Scientist: The surface this antibody Fv covers on chemosensory protein 6, from Neoptera, is a helical face rich in lysine and arginine, flanked by a cysteine-containing loop and the C-terminal tail.

The target sequence is MGEGSCTQEGRELKRLLPDAIQSNCSKCSEKQRSASVKVMRHLRQSRERDWNRLLDKYDPQGDKRKNLKLD

The starting design is VH: EVQLEESGGGLVTPGGSLRLSCAASGYFSTDDSMSWVRQTPEKRLEWVAFIQQFFGLISYPDTVKGRFTISRDDAKNTLYLQMSSLQSEDTAMYYCTRIDLDGELYWGRGTTLTVSS VL: QAVVTQESALTTSPGETVTLTCRSSTGAVTDGNGANWVQEKPDHLFTGLIGATSNRNAGVPVRFSGSLIGGKAALTITGAQTEDEAIYFCALWYDGYRVFGGGTKLTVL

The two are predicted to dock like this:
Amino acid sequence: MGEGSCTQEGRELKRLLPDAIQSNCSKCSEKQRSASVKVMRHLRQSRERDWNRLLDKYDPQGDKRKNLKLD
Amino acid sequence: EVQLEESGGGLVTPGGSLRLSCAASGYFSTDDSMSWVRQTPEKRLEWVAFIQQFFGLISYPDTVKGRFTISRDDAKNTLYLQMSSLQSEDTAMYYCTRIDLDGELYWGRGTTLTVSS
Amino acid sequence: QAVVTQESALTTSPGETVTLTCRSSTGAVTDGNGANWVQEKPDHLFTGLIGATSNRNAGVPVRFSGSLIGGKAALTITGAQTEDEAIYFCALWYDGYRVFGGGTKLTVL
């Protein structure tokens, strides 16, 4: 997770996730798409409160999350 | 190792329809990117369909848009390509391809479609 | 639509280093194009070598490497072997579609 660490990796994730949620990663590169899937599954599984905050911020109407196969 | 096996190819007349199948010998995830790629008689490779189930992304090149439909059946671990309004230019060997989250690229053995009068 | 261009044929010898290139008609190739490299051998046997510009598939010999050189995607074979004689295709991703090059026939003499 790196919660208390603002690494270069963490900054890239902060930039990537809003667009991935809002656009369903339609313009993501292959690398960006793979990274987004890995991070989203981790957040939902291990950081559910943080995941819900991201959804509240970037998908406030609740319609973008319906396109995600989170299981 | 995961193996991809295509089936359902054959001979059809112009205007006809056919569905191709691609079975995985192991588990393949909804997280993976799947595609159909064809090799024409002139030995050119052409992408014809893409699906990424996690994001619900599906896309096609203009040459097949409206005629080809990619889909998958998660319960059967099977990828499909439904083809309609087939033309002679669709004659090719069709391959199922997969890219996993680590960037590993897998190709199947291919199945042949011939569109001829 | 974008055009992807490869050398039509290259000849090398066992032990030599050879580099195959993959050029985009739209400009310099970047990591966003996620270059893929695929080897075709008889009889229609396709083997994935490199994904996402530089990721070598498991089981692919380390003599194969992928990179970006001079605005092109590149596949380098360091110390070519006779079994490397094959046709090599590259593919580039553009926002929503993928384009293959025409293939490079590599001869190893």

Colleague: All structures and binding outcomes here are computed, not measured. Numbering is sequential along each chain. Binder residues carry VH or VL, and unlabelled residues are the target's. Each candidate is compared with the reference, the best design so far.

Scientist: VH L101 rests on S34, V37 and K38, while VL G34 grazes E30 and VL W93 grazes C28 and R33. Are VH L101→V, VL G34→D and VL W93→Q tolerated without loss of affinity?

Colleague: Yes, predicted affinity is about unchanged, so the reference stays. The shorter valine keeps only K38, but the aspartate and glutamine hydrogen-bond to the target backbone, which may compensate.

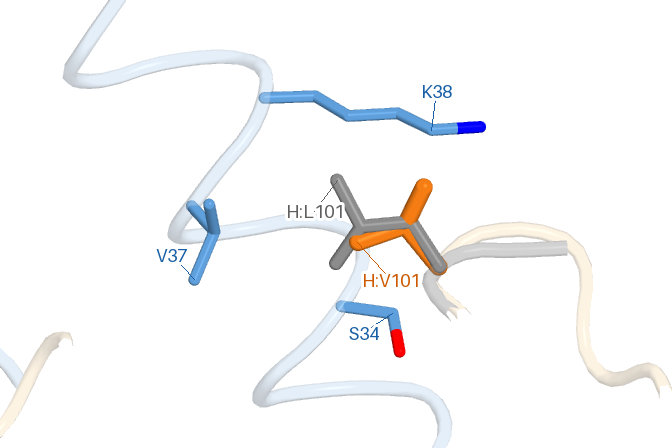
VH L101→V beside S34, V37 and K38, with the old side chain gray, the new one orange and the target blue. Dashes in these pictures mark polar contacts in a single prediction; some don't hold up in repeat predictions, and the text doesn't count them.

Scientist: VH T30 skims R41, VH G56 skims N67, VH I99 contacts E30, and VH G103 has no steady partner. Would VH T30→R, VH G56→S, VH I99→L and VH G103→F disrupt binding?

Colleague: No, predicted binding improves greatly, and this becomes the reference. The arginine hydrogen-bonds to the D71 backbone, and the serine to K69 and the N67 backbone. The leucine keeps E30, the phenylalanine covers K31 and S34, and VL D31 gains a salt bridge to K31. Gripping the tail and covering more helix probably both help, though no mutation is isolated.

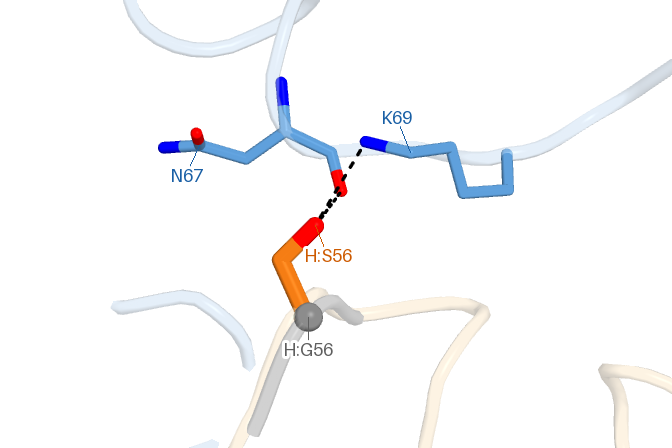
VH G56→S beside N67 and K69.

Scientist: VH F55 nestles among A20, N24, C25, R33, S36, V37, M40 and L68. VL G34 grazes E30, and VL A52 meets K31. Which binds more tightly, the reference or VH F55→V with VL G34→K and VL A52→Y?

Colleague: The reference, by a wide predicted margin. The candidate has no reliable modelled placement. Valine may be too small for that largely nonpolar site, though the VL mutations could also contribute.

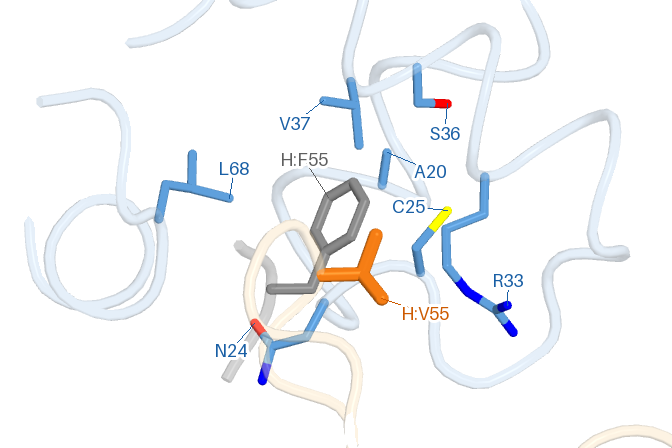
VH F55→V laid onto the earlier pose, near R33, V37 and L68.

Scientist: VH D31 pairs with R41, VH D102 with K38, and VH L101 lies along the helix. VH F54 contacts V37, M40, R41, K69 and L70. Is a candidate with VH D31→W, VH F54→E, VH L101→T and VH D102→R worth synthesizing for tighter binding?

Colleague: No, it is predicted to be far worse, with no convincing pose. Removing the salt-bridging acids and putting charge into a hydrophobic patch are both plausible causes.

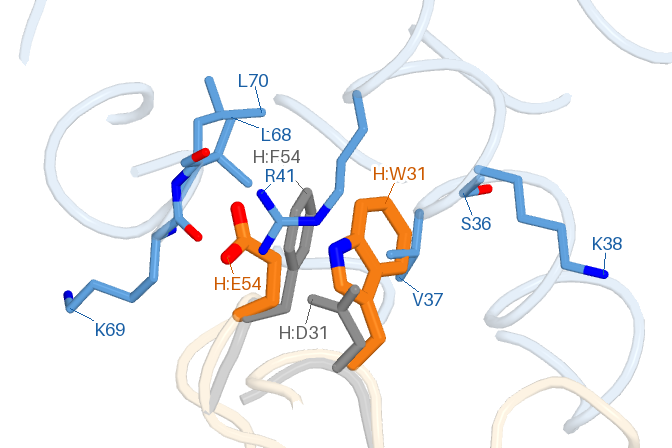
VH F54→E and VH D31→W laid onto the earlier pose, near V37, R41 and L70.

Scientist: VH Q53 brushes N67 and K69, VH E104 has no steady contact, and VL G32 brushes S29. Tell me whether VH Q53→S, VH E104→Q and VL G32→D gain or lose affinity.

Colleague: Neither; predicted affinity is about the same, and the reference stays. The aspartate settles against S29 while the others contribute little, suggesting peripheral positions.

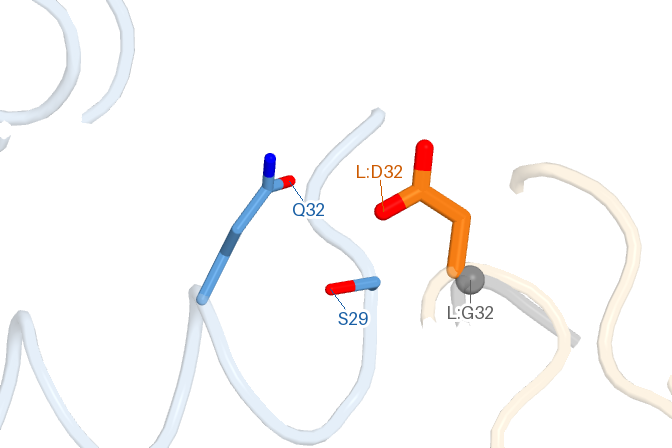
VL G32→D beside S29 and Q32.

Scientist: VH F54 and VH S56 hold the tail, VH F103 covers K31 and S34, and VL R98 pairs with E30. Are VH F54→H, VH S56→W, VH F103→Q and VL R98→Q tolerated?

Colleague: No, predicted affinity falls sharply, and no dependable complex emerges. Hydrophobic rings, a hydroxyl and a salt bridge go together, so the cause is unclear.

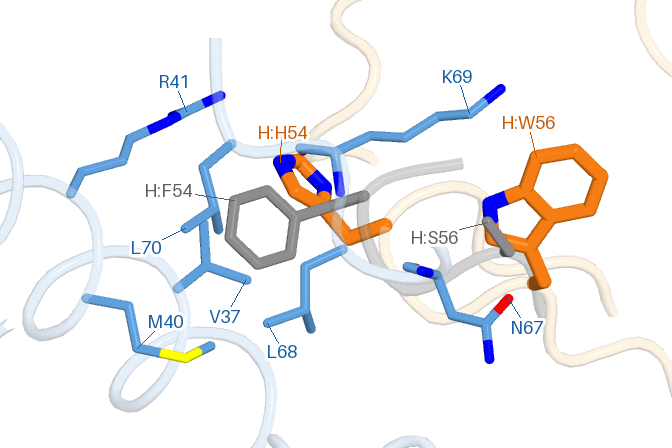
VH F54→H and VH S56→W near M40, N67, K69 and L70.

Scientist: VH F54 sits between helix and tail, VH F103 lies on K31 and S34, and VL G34 is beside E30. Would VH F54→Y, VH F103→Y and VL G34→E disrupt binding?

Colleague: Yes, severely in the prediction, leaving the pose uncertain. An added hydroxyl may fit poorly near M40 and L70, but the other mutations remain suspects.

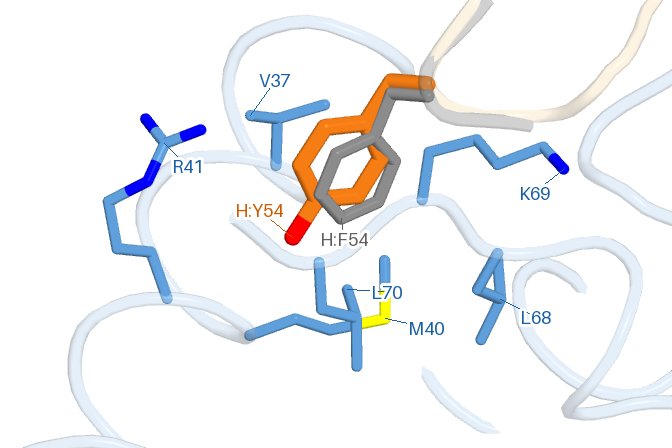
VH F54→Y near V37, M40 and L70.

Scientist: Take VH F54→L, VH L101→I, VL D31→G and VL G32→H. The VH residues share V37, VL D31 pairs with K31, and VL G32 skims S29. Does this or the reference bind more tightly?

Colleague: The reference is predicted to. The leucine keeps V37, L70 and a backbone hydrogen bond to K69, but loses M40 and R41. The isoleucine preserves its contacts, and the K31 salt bridge disappears. The losses apparently outweigh the histidine's new bond to the K27 backbone.

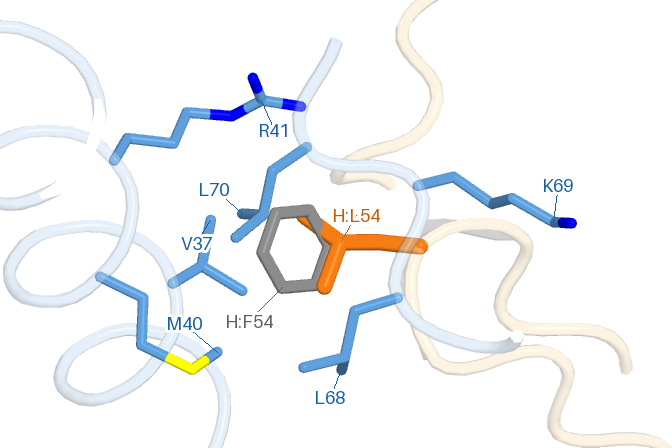
VH F54→L near V37, M40, R41 and L70.

Scientist: VH Q52 contacts R33, VH S56 bonds to N67 and K69, VH F103 covers K31 and S34, and VL G32 skims S29. Is the combination of VH Q52→N, VH S56→G, VH F103→M and VL G32→D worth making?

Colleague: No, predicted binding is worse. The asparagine keeps R33, but glycine gives up the tail hydrogen bonds, methionine trades S34 for E30, and the K31 salt bridge goes. These losses seem likelier causes than VL G32→D, which appeared in a neutral candidate.

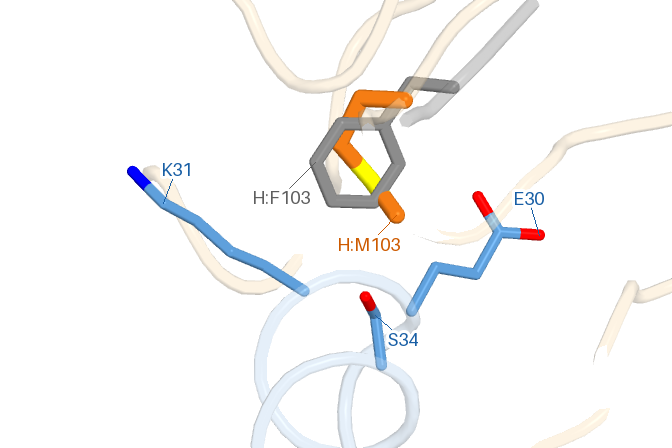
VH F103→M beside E30, K31 and S34.

Scientist: VH S33 grazes R33, VH F54 bridges helix and tail, and VL D31 pairs with K31. Do VH S33→I, VH F54→Y and VL D31→N gain or lose affinity?

Colleague: They lose heavily in the prediction, with no trustworthy pose. The tyrosine recurs with different companions, raising suspicion, although neutralizing the aspartate could also hurt.

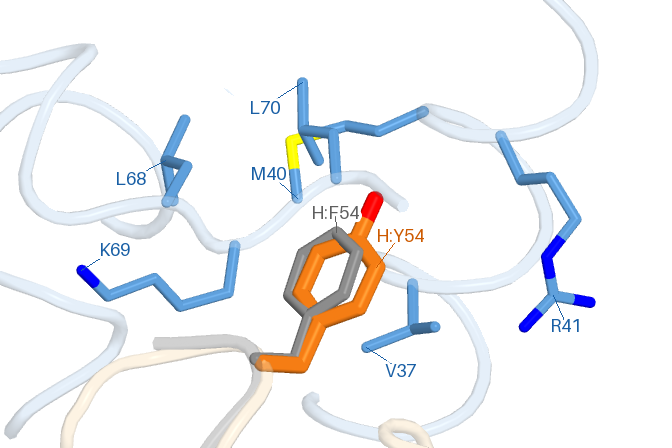
VH F54→Y near M40, R41 and L70.

Scientist: VH R30 touches K69 and D71, while VH F54 and VH F55 share V37 and M40. Are VH R30→Y, VH F54→Y and VH F55→H tolerated?

Colleague: No, the predicted loss is large, and the binder finds no credible position. More polar rings probably suit this hydrophobic patch poorly.

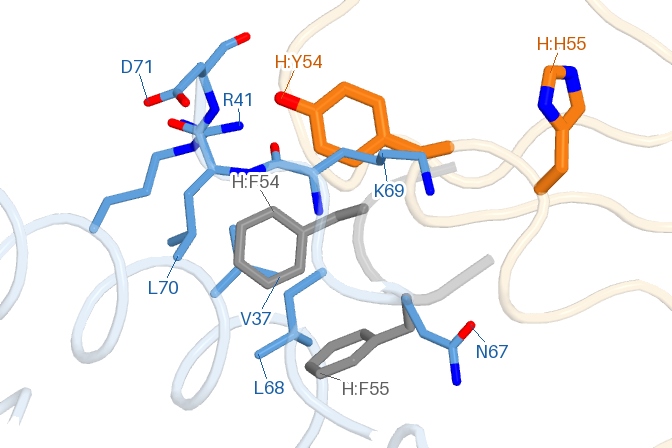
VH F54→Y and VH F55→H laid onto the earlier pose, near V37, L68 and L70.

Scientist: VH R30 reaches D71, VH L99 meets E30, VH L101 spans S34, V37 and K38, and VH F103 covers K31 and S34. Would VH R30→K, VH L99→F, VH L101→F and VH F103→L disrupt binding?

Colleague: Yes, predicted binding is much weaker. The lysine keeps D71 but approaches the like-charged R41. Packing on S34 is lost at VH 101 and VH 103, and VH D31 packs less against R41. Many contacts survive, so they only partly explain the drop.

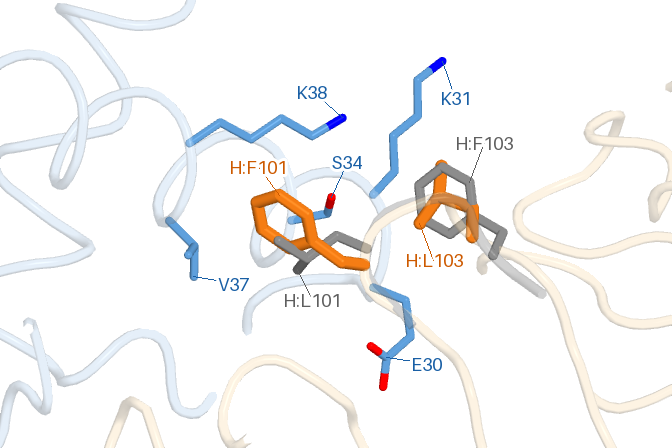
VH L101→F and VH F103→L near K31, S34, V37 and K38.

Scientist: VH L101 and VH F103 both touch S34, and VL D95 brushes K27. Which binds more tightly, the reference or VH L101→I with VH F103→V and VL D95→N?

Colleague: The reference, as modelled. The asparagine gains contact with K27, but the valine hardly reaches S34, the isoleucine lacks the backbone bond to it, and the K31 salt bridge goes. Reduced helix coverage may be responsible.

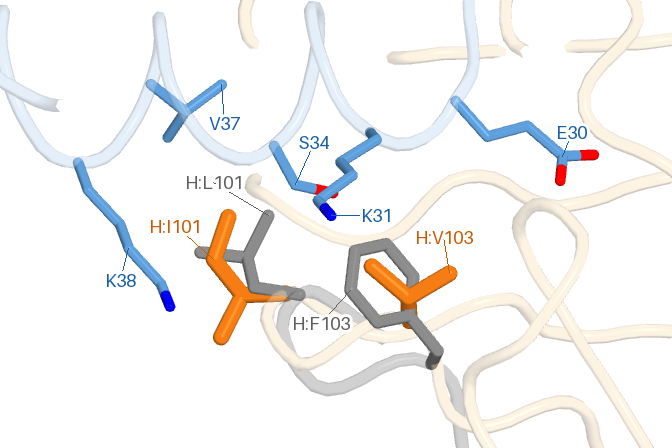
VH L101→I and VH F103→V near K31, S34 and V37.

Scientist: VH R30 and VH F54 engage the tail, VH L57 touches N24 and S26, and VL N36 skims E30. Is a candidate with VH R30→G, VH F54→Y, VH L57→K and VL N36→D worth synthesizing?

Colleague: No, its predicted binding is far worse and its pose unresolved. Every candidate with this tyrosine has fared that way, though it never appears alone. An acid beside E30 might add repulsion.

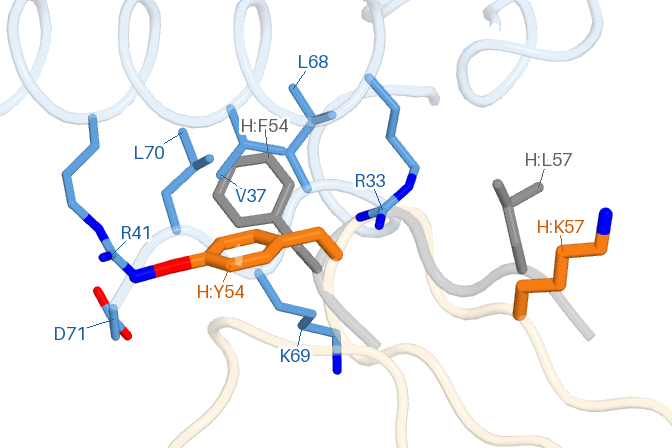
VH F54→Y and VH L57→K, with R33, V37 and L70.

Scientist: VH L99 contacts E30, VH D102 pairs with K38, and VL G34 grazes E30. Tell me whether VH L99→F, VH D102→S and VL G34→E gain or lose affinity.

Colleague: They lose predicted affinity. The phenylalanine keeps E30, and the glutamate hydrogen-bonds to S29 and the nearby backbone, but the salt bridges to K38 and K31 vanish. Those charge pairs may be worth more than the new bonds.

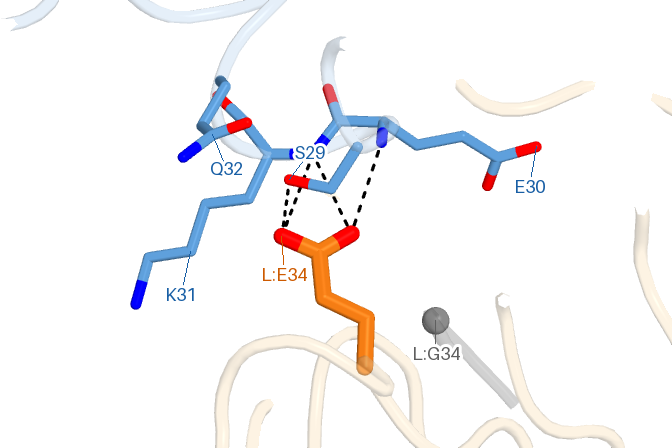
VL G34→E beside S29, E30 and K31.

Scientist: VH Q52 lies against R33, while VH M34 and VL N55 have no steady contacts. Are VH M34→E, VH Q52→A and VL N55→Y tolerated?

Colleague: Yes, predicted affinity even improves, making this the reference. The tyrosine rests on K31, and the small alanine may make room for VH F50, which now meets R33. Aromatic rings suit the long stems of lysine and arginine. The glutamate makes no steady contact, so its role is unexplained.

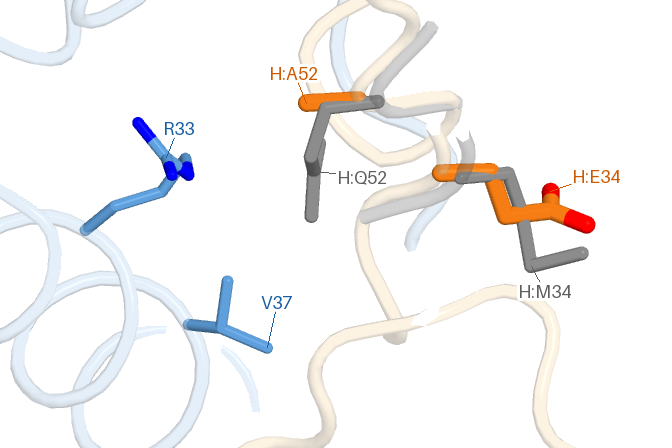
VH Q52→A and VH M34→E, with R33 and V37.

Scientist: VH R30 now sits near R41, VH F50 touches R33, VL W93 bonds to the C28 backbone, and VL G96 skims S26. Would VH R30→E, VH F50→E, VL W93→Y and VL G96→H disrupt binding?

Colleague: Yes, the predicted loss is large. Yet VH E50 forms a salt bridge with R33, and VL Y93 hydrogen-bonds to it. Losing ring packing and the C28 bond might matter, but the contacts do not clearly explain this result.

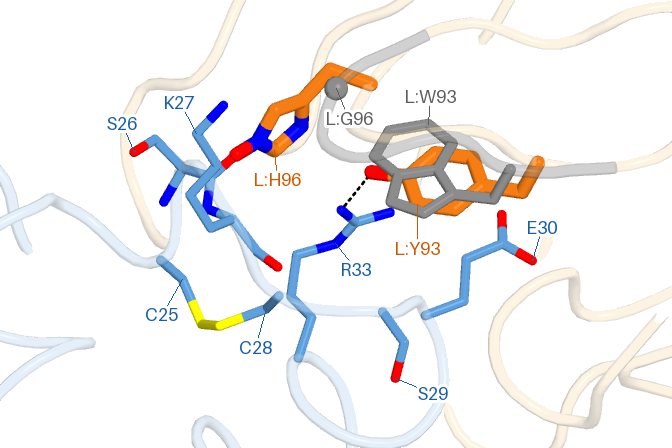
VL W93→Y and VL G96→H near S26, C28, E30 and R33.

Scientist: VH R30 neighbours R41, VH F55 spans N24, C25, R33, V37, M40 and L68, and VL D95 touches K27. Which binds more tightly, the reference or VH R30→S with VH F55→I and VL D95→N?

Colleague: The reference, by a large predicted margin. The isoleucine keeps N24, C25 and R33 but misses V37, M40 and L68, while the serine and asparagine only skim the target. An underfilled hydrophobic site is a likely contributor.

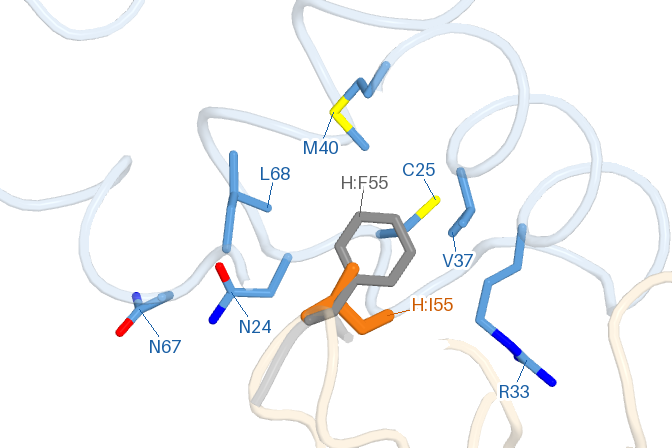
VH F55→I near C25, V37, M40 and L68.

Scientist: Which design is best overall?

Colleague: The one carrying VH T30→R, VH M34→E, VH Q52→A, VH G56→S, VH I99→L, VH G103→F and VL N55→Y. It has a confident modelled interface and far better predicted binding than the start.

Its sequence is VH: EVQLEESGGGLVTPGGSLRLSCAASGYFSRDDSESWVRQTPEKRLEWVAFIAQFFSLISYPDTVKGRFTISRDDAKNTLYLQMSSLQSEDTAMYYCTRLDLDFELYWGRGTTLTVSS VL: QAVVTQESALTTSPGETVTLTCRSSTGAVTDGNGANWVQEKPDHLFTGLIGATSYRNAGVPVRFSGSLIGGKAALTITGAQTEDEAIYFCALWYDGYRVFGGGTKLTVL

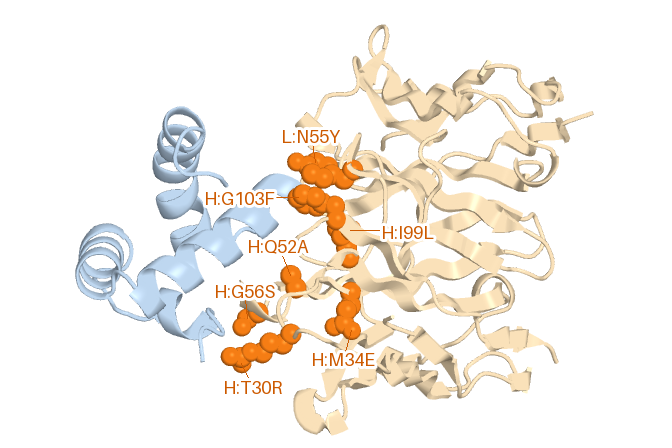
The final complex, with the target pale blue, the binder pale orange and the changed side chains as orange spheres.

Scientist: What does this target want from a binder?

Colleague: The predictions favor phenylalanines at VH 54 and VH 55 against the hydrophobic patch around V37, M40, L68 and L70, with a small hydrogen-bonding serine at VH 56 beside N67. Along the helix they favor leucine at VH 101, and rings at VH 50, VH 103 and VL 55 against R33 and K31. Charges should be complementary: VH D31 with R41, VH D102 with K38, VL D31 with K31, and VL R98 with E30. Arginine at VH 30 is also favored, though its final contacts do not show why.

They argue against shrinking the central phenylalanines or making them more polar, even as tyrosine, and against giving up those salt bridges. Since mutations always come in groups, each preference is an inference.